# Designing a minibinder against a ricin B lectin domain

A loop tryptophan, with a second tryptophan right beside it, marks the site studied here on the ricin B lectin domain-containing protein of Zophobas morio. All structures and binding effects below are computed, not measured.

Target sequence: MTAPVVQSKACIYLCFLITFVSTQTCYDNKWFTIRSVSTGLAVDGRDPTAIMLKNFDGSIYQQWKFQLGSKSGSYNVMNRASGNVLDINADEKYVTTTPLGCLDWWQIWCVFGDGRIASWQGGNLKAENDYVFDGARLGISGDKINATITQAFVVEEYV

Starting binder: MTEEEIEELEERAREAYKEQFPDLDDEAMLQAAVKNLRIMALNGHEVDEDFIRELLTQVYKKLNR

The two are predicted to dock like this:
């Protein structure tokens, strides 16, 4: 499965560069898992104050919906269990979920074909200290351009 | 972007803060805004006056939500 086309400068992802063509409807009204490429661990939203990677279990805590964000080519990423969207905490180290806010820059994310899921502000979703294990807390990197394998995720429809 | 260019943007943000929030004396908010501006500039955001003013608004909202 490939990431959708991203159209903003902060979220630039040109369809022809990845040789896949996708429309905004790729994500429409579907639930997805987000799993570490390196380990298969799933982004789990059961604790809204500390989003973690967990062994994949298929639960609604590990299912996410991508809704068009306030910036072109971006998304709010909503947890199925809570209805909250991915967010960055006040000290900008950790990923949380909170209710969707009005035009909140900290709740919008860009999805790239190389597996990066980057905060619109800047920084890729990653395990704390790049240590990917069951229970690893998620944060953001300082540089969305220099992704490593530990910052790569696969977004797959959950059927 | 050079460190000098980033420091110039940060000084512009401090000036804009005083203009946009003249009655506010919240050093923590100012530091958060300057930190975020640096991160955004280093991640390729085009930083102009309108961007800085919107960033200040966004940081204010985040800290007061």
């Amino acid at each position: 499965m490939t990431a959708p086309v991203v159209q903003s400068k902060a979220c630039i992802y040109l369809c022809f560069l990845i040789t896949f063509v996708s429309t905004q409807t790729c994500y429409d009204n579907k639930w997805f898992t987000i799993r570490s490429v390196s380990t298969g661990l799933a982004v789990d939203g059961r604790d809204p104050t500390a989003i973690m990677l967990k062994n994949f279990d298929g639960s609604i805590y590990q299912q996410w919906k991508f809704q068009l964000g306030s910036k072109s080519g971006s998304y709010n990423v909503m947890n199925r269990a809570s209805g909250n969207v991915l967010d960055i905490n006040a000290d900008e180290k950790y990923v949380t979920t909170t209710p969707l806010g009005c035009l909140d820059w900290w709740q919008i994310w860009c999805v790239f074909g190389d597996g990066r899921i980057a905060s619109w502000q800047g920084g890729n979703l990653k395990a704390e200290n790049d240590y990917v294990f069951d229970g690893a807390r998620l944060g953001i990197s300082g540089d969305k351009i220099n992704a490593t394998i530990t910052q790569a995720f696969v977004v797959e429809e959950y059927v | 972007m050079t460190e000098e260019e980033i420091e110039e943007l940060e000084e512009r943000a401090r000036e804009a803060y005083k203009e946009q929030f003249p009655d506010l004396d919240d050093e923590a908010m100012l530091q958060a805004a300057v930190k975020n501006l640096r991160i955004m500039a280093l991640n390729g955001h085009e930083v102009d006056e309108d961007f800085i003013r919107e960033l200040l608004t966004q940081v204010y909202k985040k800290l007061n939500r």

The binder has 65 residues, and every residue named with a higher number belongs to the target. At the start, binder helix 3 lies against the two tryptophans, W105 and W106, while helix 2 and the following loop reach target E92, W120 and Q121. Each trial mutates the current lead, the best design so far.

## Trial 1: A32Y and K62R

Q: What do A32Y and K62R do to the starting design?

A: Predicted affinity rises, and this variant becomes the current lead. On helix 2, A32 has no steady contact, whereas tyrosine reaches target A90 and hydrogen-bonds to E92. On helix 3, arginine keeps lysine's contacts with D87, I88 and W106 and adds a salt bridge to D104. Either mutation could explain the gain.

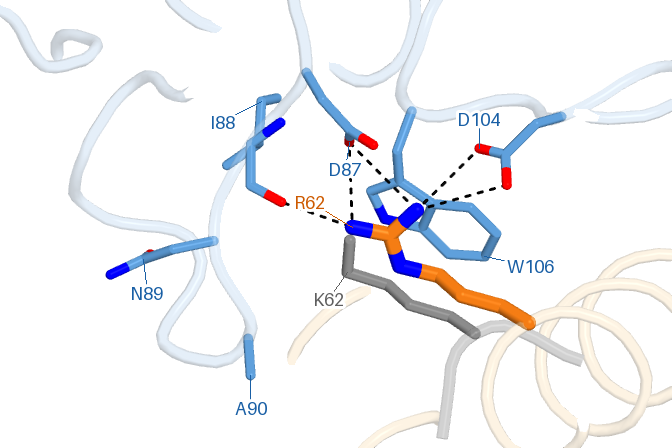
K62R is shown with the old side chain gray, the new one orange, and target residues including D87, D104 and W106 blue. Throughout, dashed lines are the polar contacts of just the one model drawn; the text counts only contacts that most of the models share.

## Trial 2: I39R, M40F, H45M and V59I

Q: How do I39R, M40F, H45M and V59I fare together?

A: They are predicted to be very harmful and are dropped. In the lead, I39 touches target E92 and Q121, M40 meets W105, V59 meets W106, and loop residue H45 hydrogen-bonds to the target backbone. Methionine probably cannot replace that bonding, but the variant has no reliable modelled position in which to check.

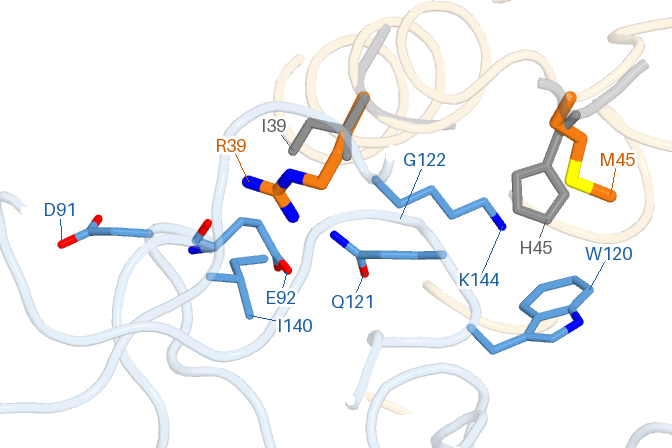
I39R and H45M are overlaid on the earlier pose near target E92, W120 and Q121.

## Trial 3: N43D, L55V, Q58Y and R65L

Q: What follows from N43D, L55V, Q58Y and R65L?

A: Predicted affinity falls sharply, so the lead stands. The variant's placement is uncertain, leaving only old contacts as clues. Leucine cannot make terminal R65's salt bridges to target D87 and D104, and aspartate at 43 would put negative charge beside D143. L55 and Q58 both lie against the tryptophans, where altered shapes may fit poorly.

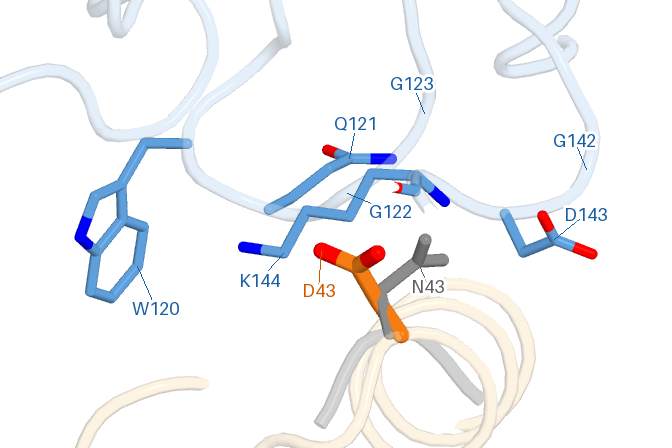
N43D is overlaid on the earlier pose near target G142, D143 and K144.

## Trial 4: V34L, I39R, Y60H and L63M

Q: What is the effect of V34L, I39R, Y60H and L63M?

A: The set is predicted to be helpful, and all four carry forward. Only position 39 steadily touches the target. Where isoleucine merely rests against E92 and Q121, arginine forms a salt bridge with the first and a hydrogen bond with the second. This better match to a polar patch is the likeliest cause, though it is not isolated.

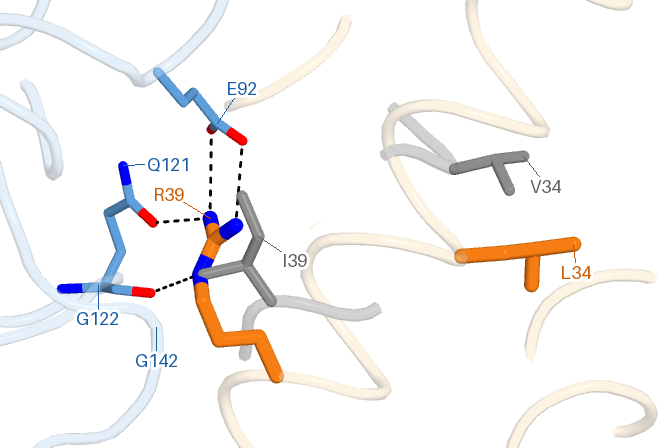
I39R and V34L appear with target E92, Q121 and G122.

## Trial 5: E46Q, F51D, Q58N and V59I

Q: How does the lead respond to E46Q, F51D, Q58N and V59I?

A: With a large fall in predicted affinity, so none is kept. No trustworthy complex emerges. In the lead, F51 covers target W105, a job ill suited to charged aspartate, and Q58 bonds to the backbone of L103 and W105, which shorter asparagine may not reach. V59 touches W106, while E46 has no steady contact.

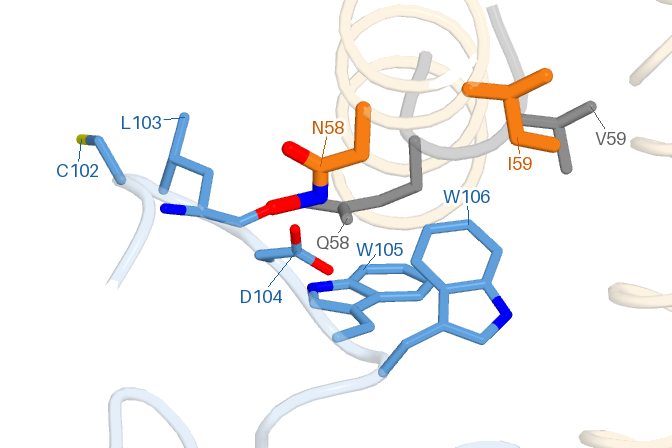
Q58N and V59I are shown beside target L103, W105 and W106.

## Trial 6: R39K and M40T

Q: What happens with R39K and M40T on helix 2?

A: The pair is predicted to be strongly harmful and is discarded. Its docking is unresolved. Lysine keeps the charge but may not reproduce arginine's hold on both target E92 and Q121. Threonine is probably too short to span W105, W120 and Q121 as methionine does.

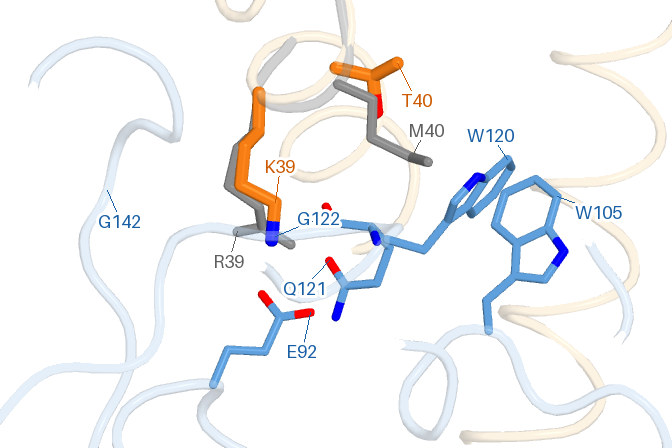
R39K and M40T are superimposed on the earlier pose with target E92, W105 and Q121.

## Trial 7: Y32F and D50E

Q: Where do Y32F and D50E take the design?

A: Predicted affinity rises, giving a new current lead. Phenylalanine loses tyrosine's hydrogen bonds to target A90 and E92 but still lies against E92 and W106, suggesting that the ring matters more than the hydroxyl. Position 50 has no steady contact in either form. Elsewhere, binder N43 gains a bond to the G142 backbone and E54 loses one to W105.

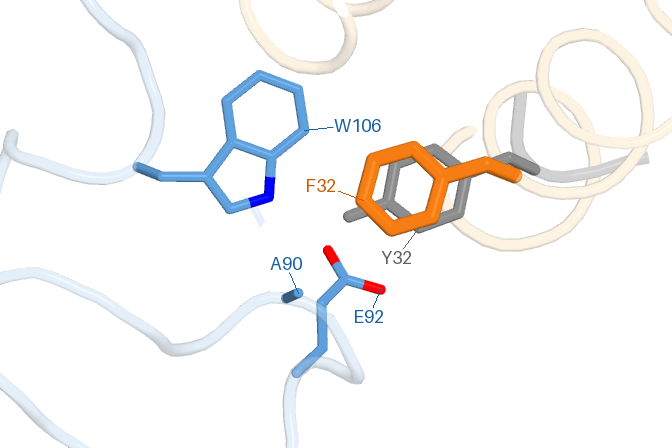
Y32F appears beside target A90, E92 and W106.

## Trial 8: M40N, N43I, F51V and K61Y

Q: What comes of M40N, N43I, F51V and K61Y?

A: Predicted affinity falls steeply, and the lead is unchanged. N40 no longer meets target W105 and V51 only grazes it, which probably leaves the ring poorly covered. I43 loses asparagine's bonds to the G142 and K144 backbone, and Y61 trades lysine's bond to the C102 backbone for contact with L103.

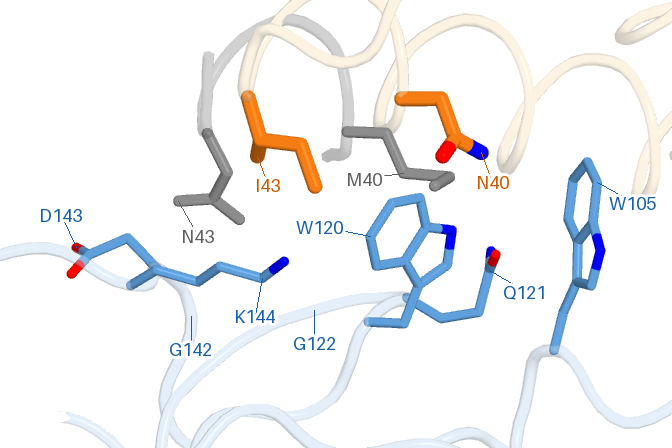
N43I and M40N are drawn with target W105, Q121, G142 and K144.

## Trial 9: L24I and F32Y

Q: What if L24I accompanies F32Y, a return to tyrosine?

A: This is predicted to be harmful, so L24 and F32 stay. Tyrosine recovers its bonds to target A90 and E92, while binder N43 loses its bond to G142. Added hydrogen bonds need not help, perhaps because polar groups must shed water to form them. Loop position 24 has no steady contact but could act indirectly.

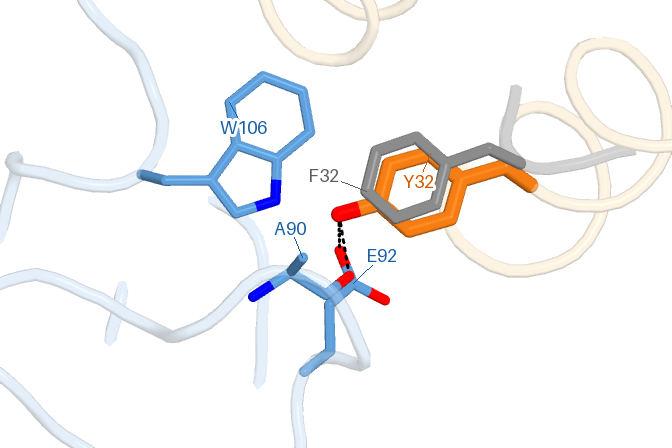
F32Y is shown with target A90, E92 and W106.

## Trial 10: L24I and E54Q

Q: And L24I paired with E54Q?

A: Predicted affinity falls, and neither is adopted. Glutamine on helix 3 still touches target W105 but lacks the charge for glutamate's salt bridge to K71. That is a plausible cause, although this trial shares both L24I and the lost N43 bond to G142 with the previous one.

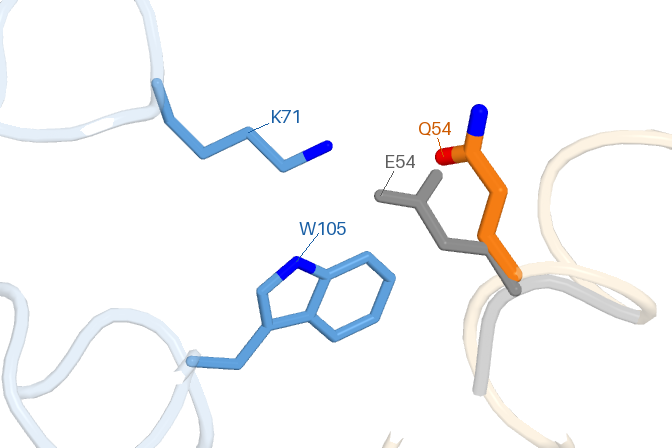
E54Q appears with target K71 and W105.

## Trial 11: N36L and H45D

Q: How do N36L and H45D affect the design?

A: They are predicted to do great harm and are left behind. The binder cannot be placed with confidence. Leucine on helix 2 cannot make N36's hydrogen bond to target E92, and aspartate lacks the ring with which H45 rests on W120 and bonds to its backbone. Either loss might matter.

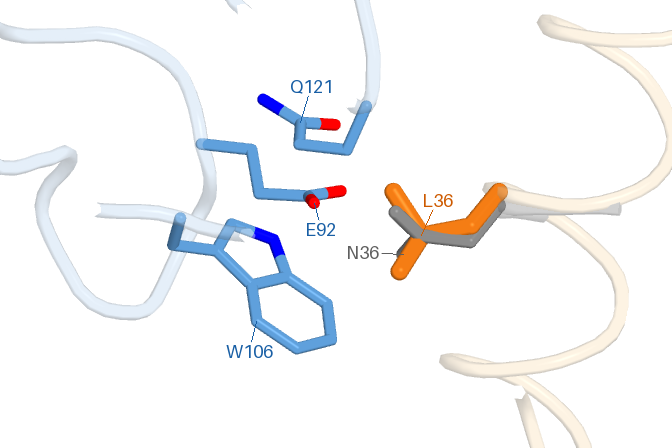
N36L is overlaid on the earlier pose beside target E92, W106 and Q121.

## Trial 12: F32L, R39I, Q58N and R62K

Q: What results from F32L, R39I, Q58N and R62K?

A: Predicted affinity falls a long way, and the lead holds. L32 loses contact with target W106, I39 gives up the E92 salt bridge, and N58 touches W105 without glutamine's backbone bonds. K62 retains the D87 salt bridge. Every replacement is smaller, so lost reach may be a shared problem.

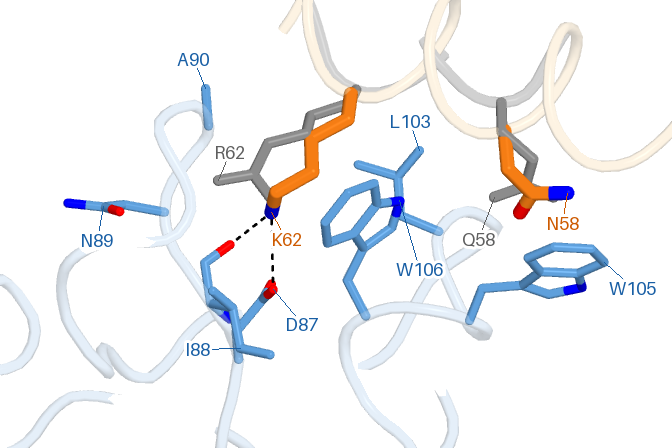
R62K and Q58N are shown among target D87, L103, W105 and W106.

## Trial 13: F32L and K35R

Q: What about F32L with K35R?

A: The combination is predicted to be harmful and is not retained. Leucine again touches target E92 but misses W106, consistent with a preference for a ring here. Nearby on helix 2, R35 keeps lysine's salt bridge to E92 but loses its bond to the D91 backbone. Binder N43 and H45 also lose hydrogen bonds.

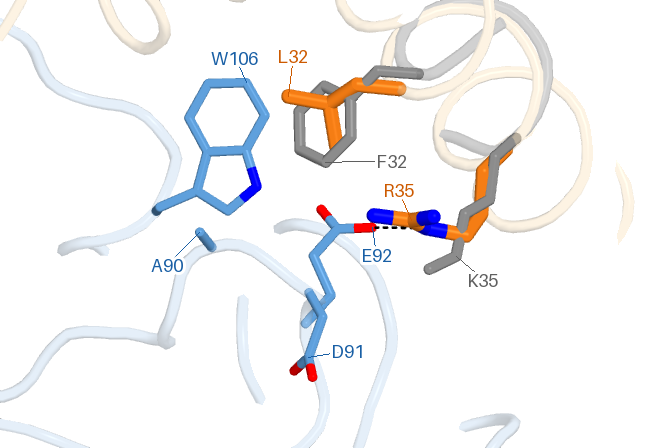
K35R and F32L are drawn near target D91, E92 and W106.

## Trial 14: N36K and R62F

Q: What do N36K and R62F bring?

A: A rise in predicted affinity, and both join the current lead. K36 forms a salt bridge with target E92, where asparagine only hydrogen-bonds, and also bonds to Q121. F62 gives up arginine's D87 salt bridge and backbone bonds to lie against A90, E92 and W106. Binder K35 and R39 lose their salt bridges to E92, and R39 engages S141 and D143 instead. The gain may come from this redistribution of charges, the new ring, or both.

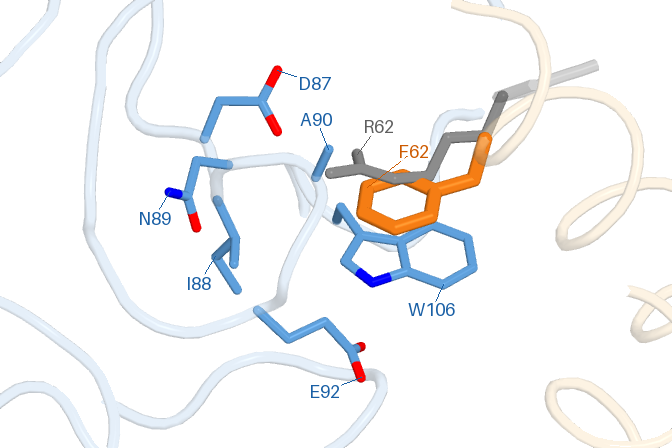
R62F appears among target D87, A90, E92 and W106.

## Trial 15: K36T and L55Y

Q: How do K36T and L55Y turn out?

A: They are predicted to be severely harmful, so the lead remains. No dependable arrangement is found. Short, neutral threonine cannot supply K36's salt bridge to target E92, and tyrosine may be too bulky where L55 on helix 3 meets W105.

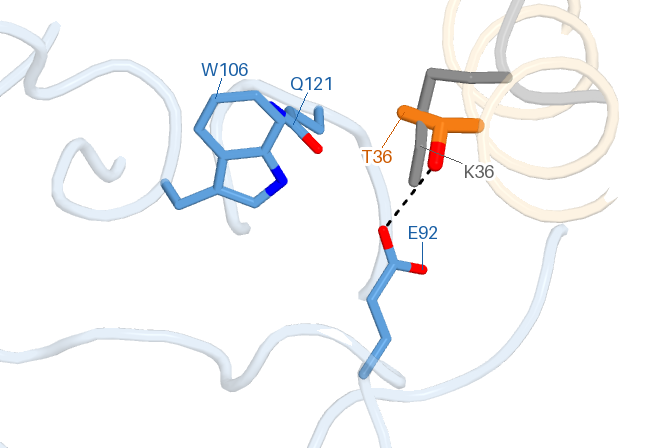
K36T is shown near target E92, W106 and Q121.

## Trial 16: Q58L and V59T

Q: What happens when helix 3 takes Q58L and V59T?

A: Predicted affinity falls heavily, and both are dropped. With the new pose uncertain, the old contacts suggest why. Leucine has no amide to bond with the backbone of target L103 and W105 as Q58 does. V59 only brushes W106, but threonine there could also unsettle the binder's helix.

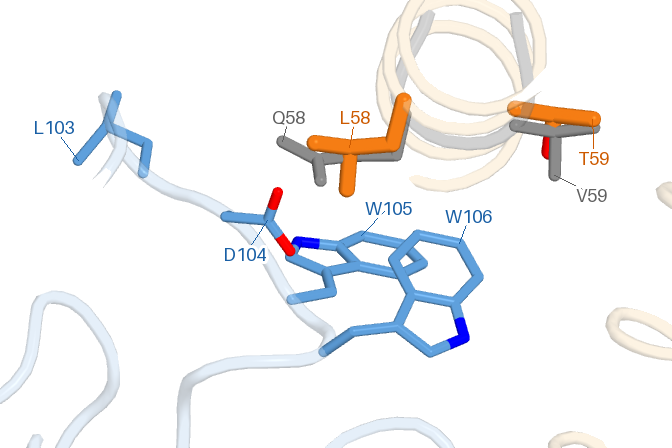
Q58L and V59T are superimposed on the earlier pose with target L103, W105 and W106.

## Trial 17: K36N, E50D, K61R and F62R

Q: What is the outcome of K36N, E50D, K61R and F62R?

A: The set is predicted to be very harmful and is rejected. R61 keeps the bond to the target C102 backbone, and position 50 still lacks steady contact. The other mutations undo trial 14: N36 cannot form the E92 salt bridge, R62 returns to D87, and R39 leaves D143 for E92. That reversal is the likeliest explanation.

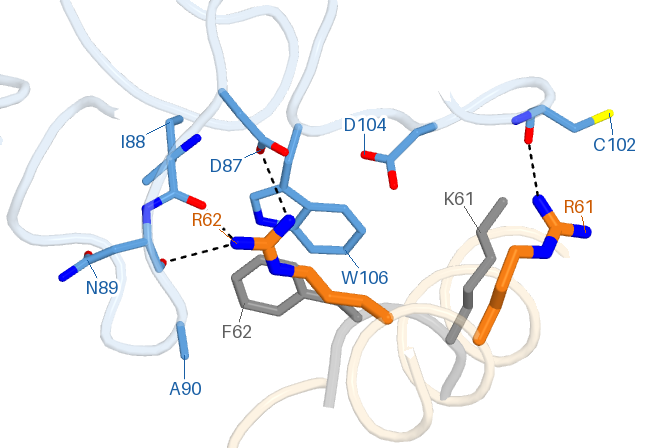
F62R and K61R appear with target D87, C102 and W106.

## Trial 18: M40S and F51L

Q: How does the design fare with M40S and F51L?

A: Its predicted affinity falls greatly, so M40 and F51 stay. The variant has no well-defined placement. In the lead, these residues meet target W105 from different helices, and smaller side chains probably leave its broad ring less enclosed.

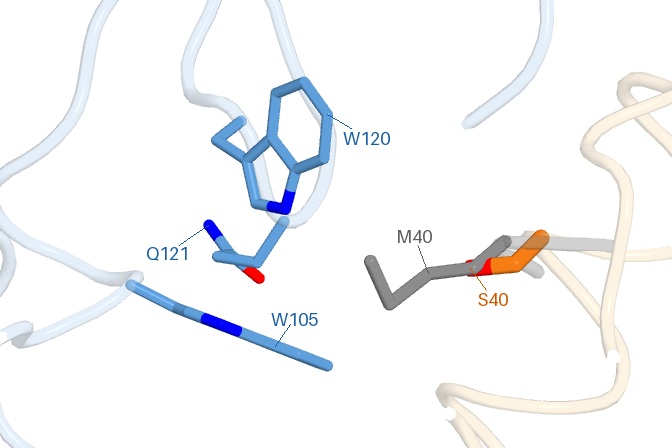
M40S is overlaid on the earlier pose near target W105, W120 and Q121.

## Trial 19: K36Y, L42W, H45L and F62Q

Q: What do K36Y, L42W, H45L and F62Q do together?

A: They are predicted to be highly harmful, and none carries forward. The modelled complex is too uncertain to interpret. The mutations remove the charge K36 offers target E92, the ring H45 sets against W120 and the ring F62 sets against W106, any of which could matter. L42 has no steady contact to lose.

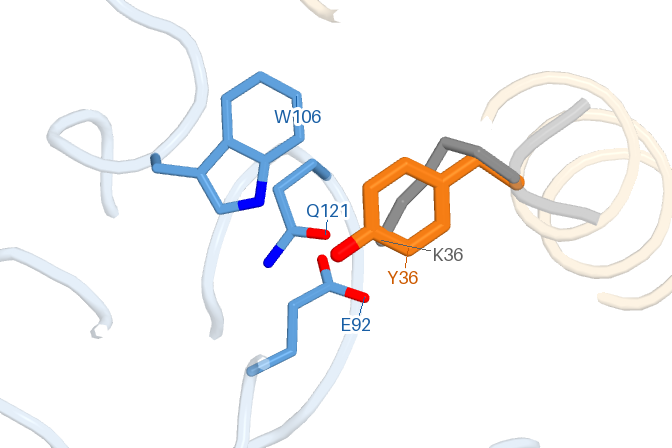
K36Y is superimposed on the earlier pose beside target E92, W106 and Q121.

## The resulting design

The best design overall comes from trial 14, with a confidently modelled interface and predicted affinity far above the start. It carries A32F, V34L, N36K, I39R, D50E, Y60H, K62F and L63M.

Final binder: MTEEEIEELEERAREAYKEQFPDLDDEAMLQFALKKLRRMALNGHEVDEEFIRELLTQVHKFMNR

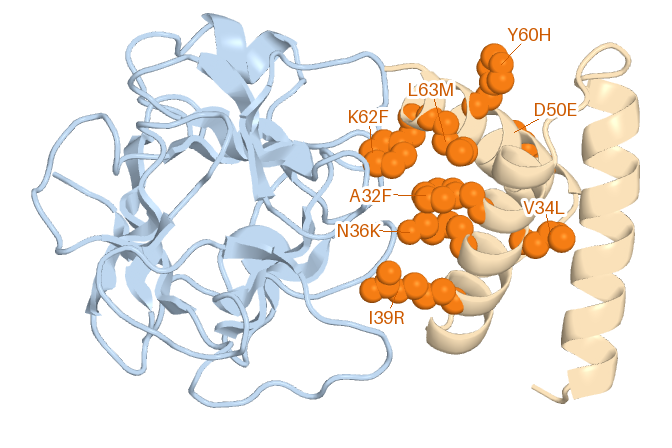
The whole final complex shows the target in pale blue, the binder in pale orange, and side chains that differ from the start as orange spheres.

## What this target wants from a binder

The predictions favor enclosing the target's paired tryptophans: binder M40, F51 and L55 around W105, and phenylalanines at 32 and 62 against W106. Glutamine at 58 touches both rings and has the length and amide to bond with the neighboring backbone. Histidine at 45 similarly combines packing with a backbone bond at W120, and K61 bonds to the backbone of C102.

Around this center, the predictions favor complementary charges spread over different partners: binder K36 with target E92, R39 with D143, E54 with K71, and R65 with D87 and D104. The mutations at 34, 50, 60 and 63 make no steady contact, and their own contributions are unknown.

Because every trial combines mutations, individual preferences remain inferences. Still, the predictions favor avoiding smaller or more polar side chains at 40 and 51, a shorter or nonpolar one at 58, leucine at 32, replacement of H45, and loss of the long, positive side chains at 36 and 39.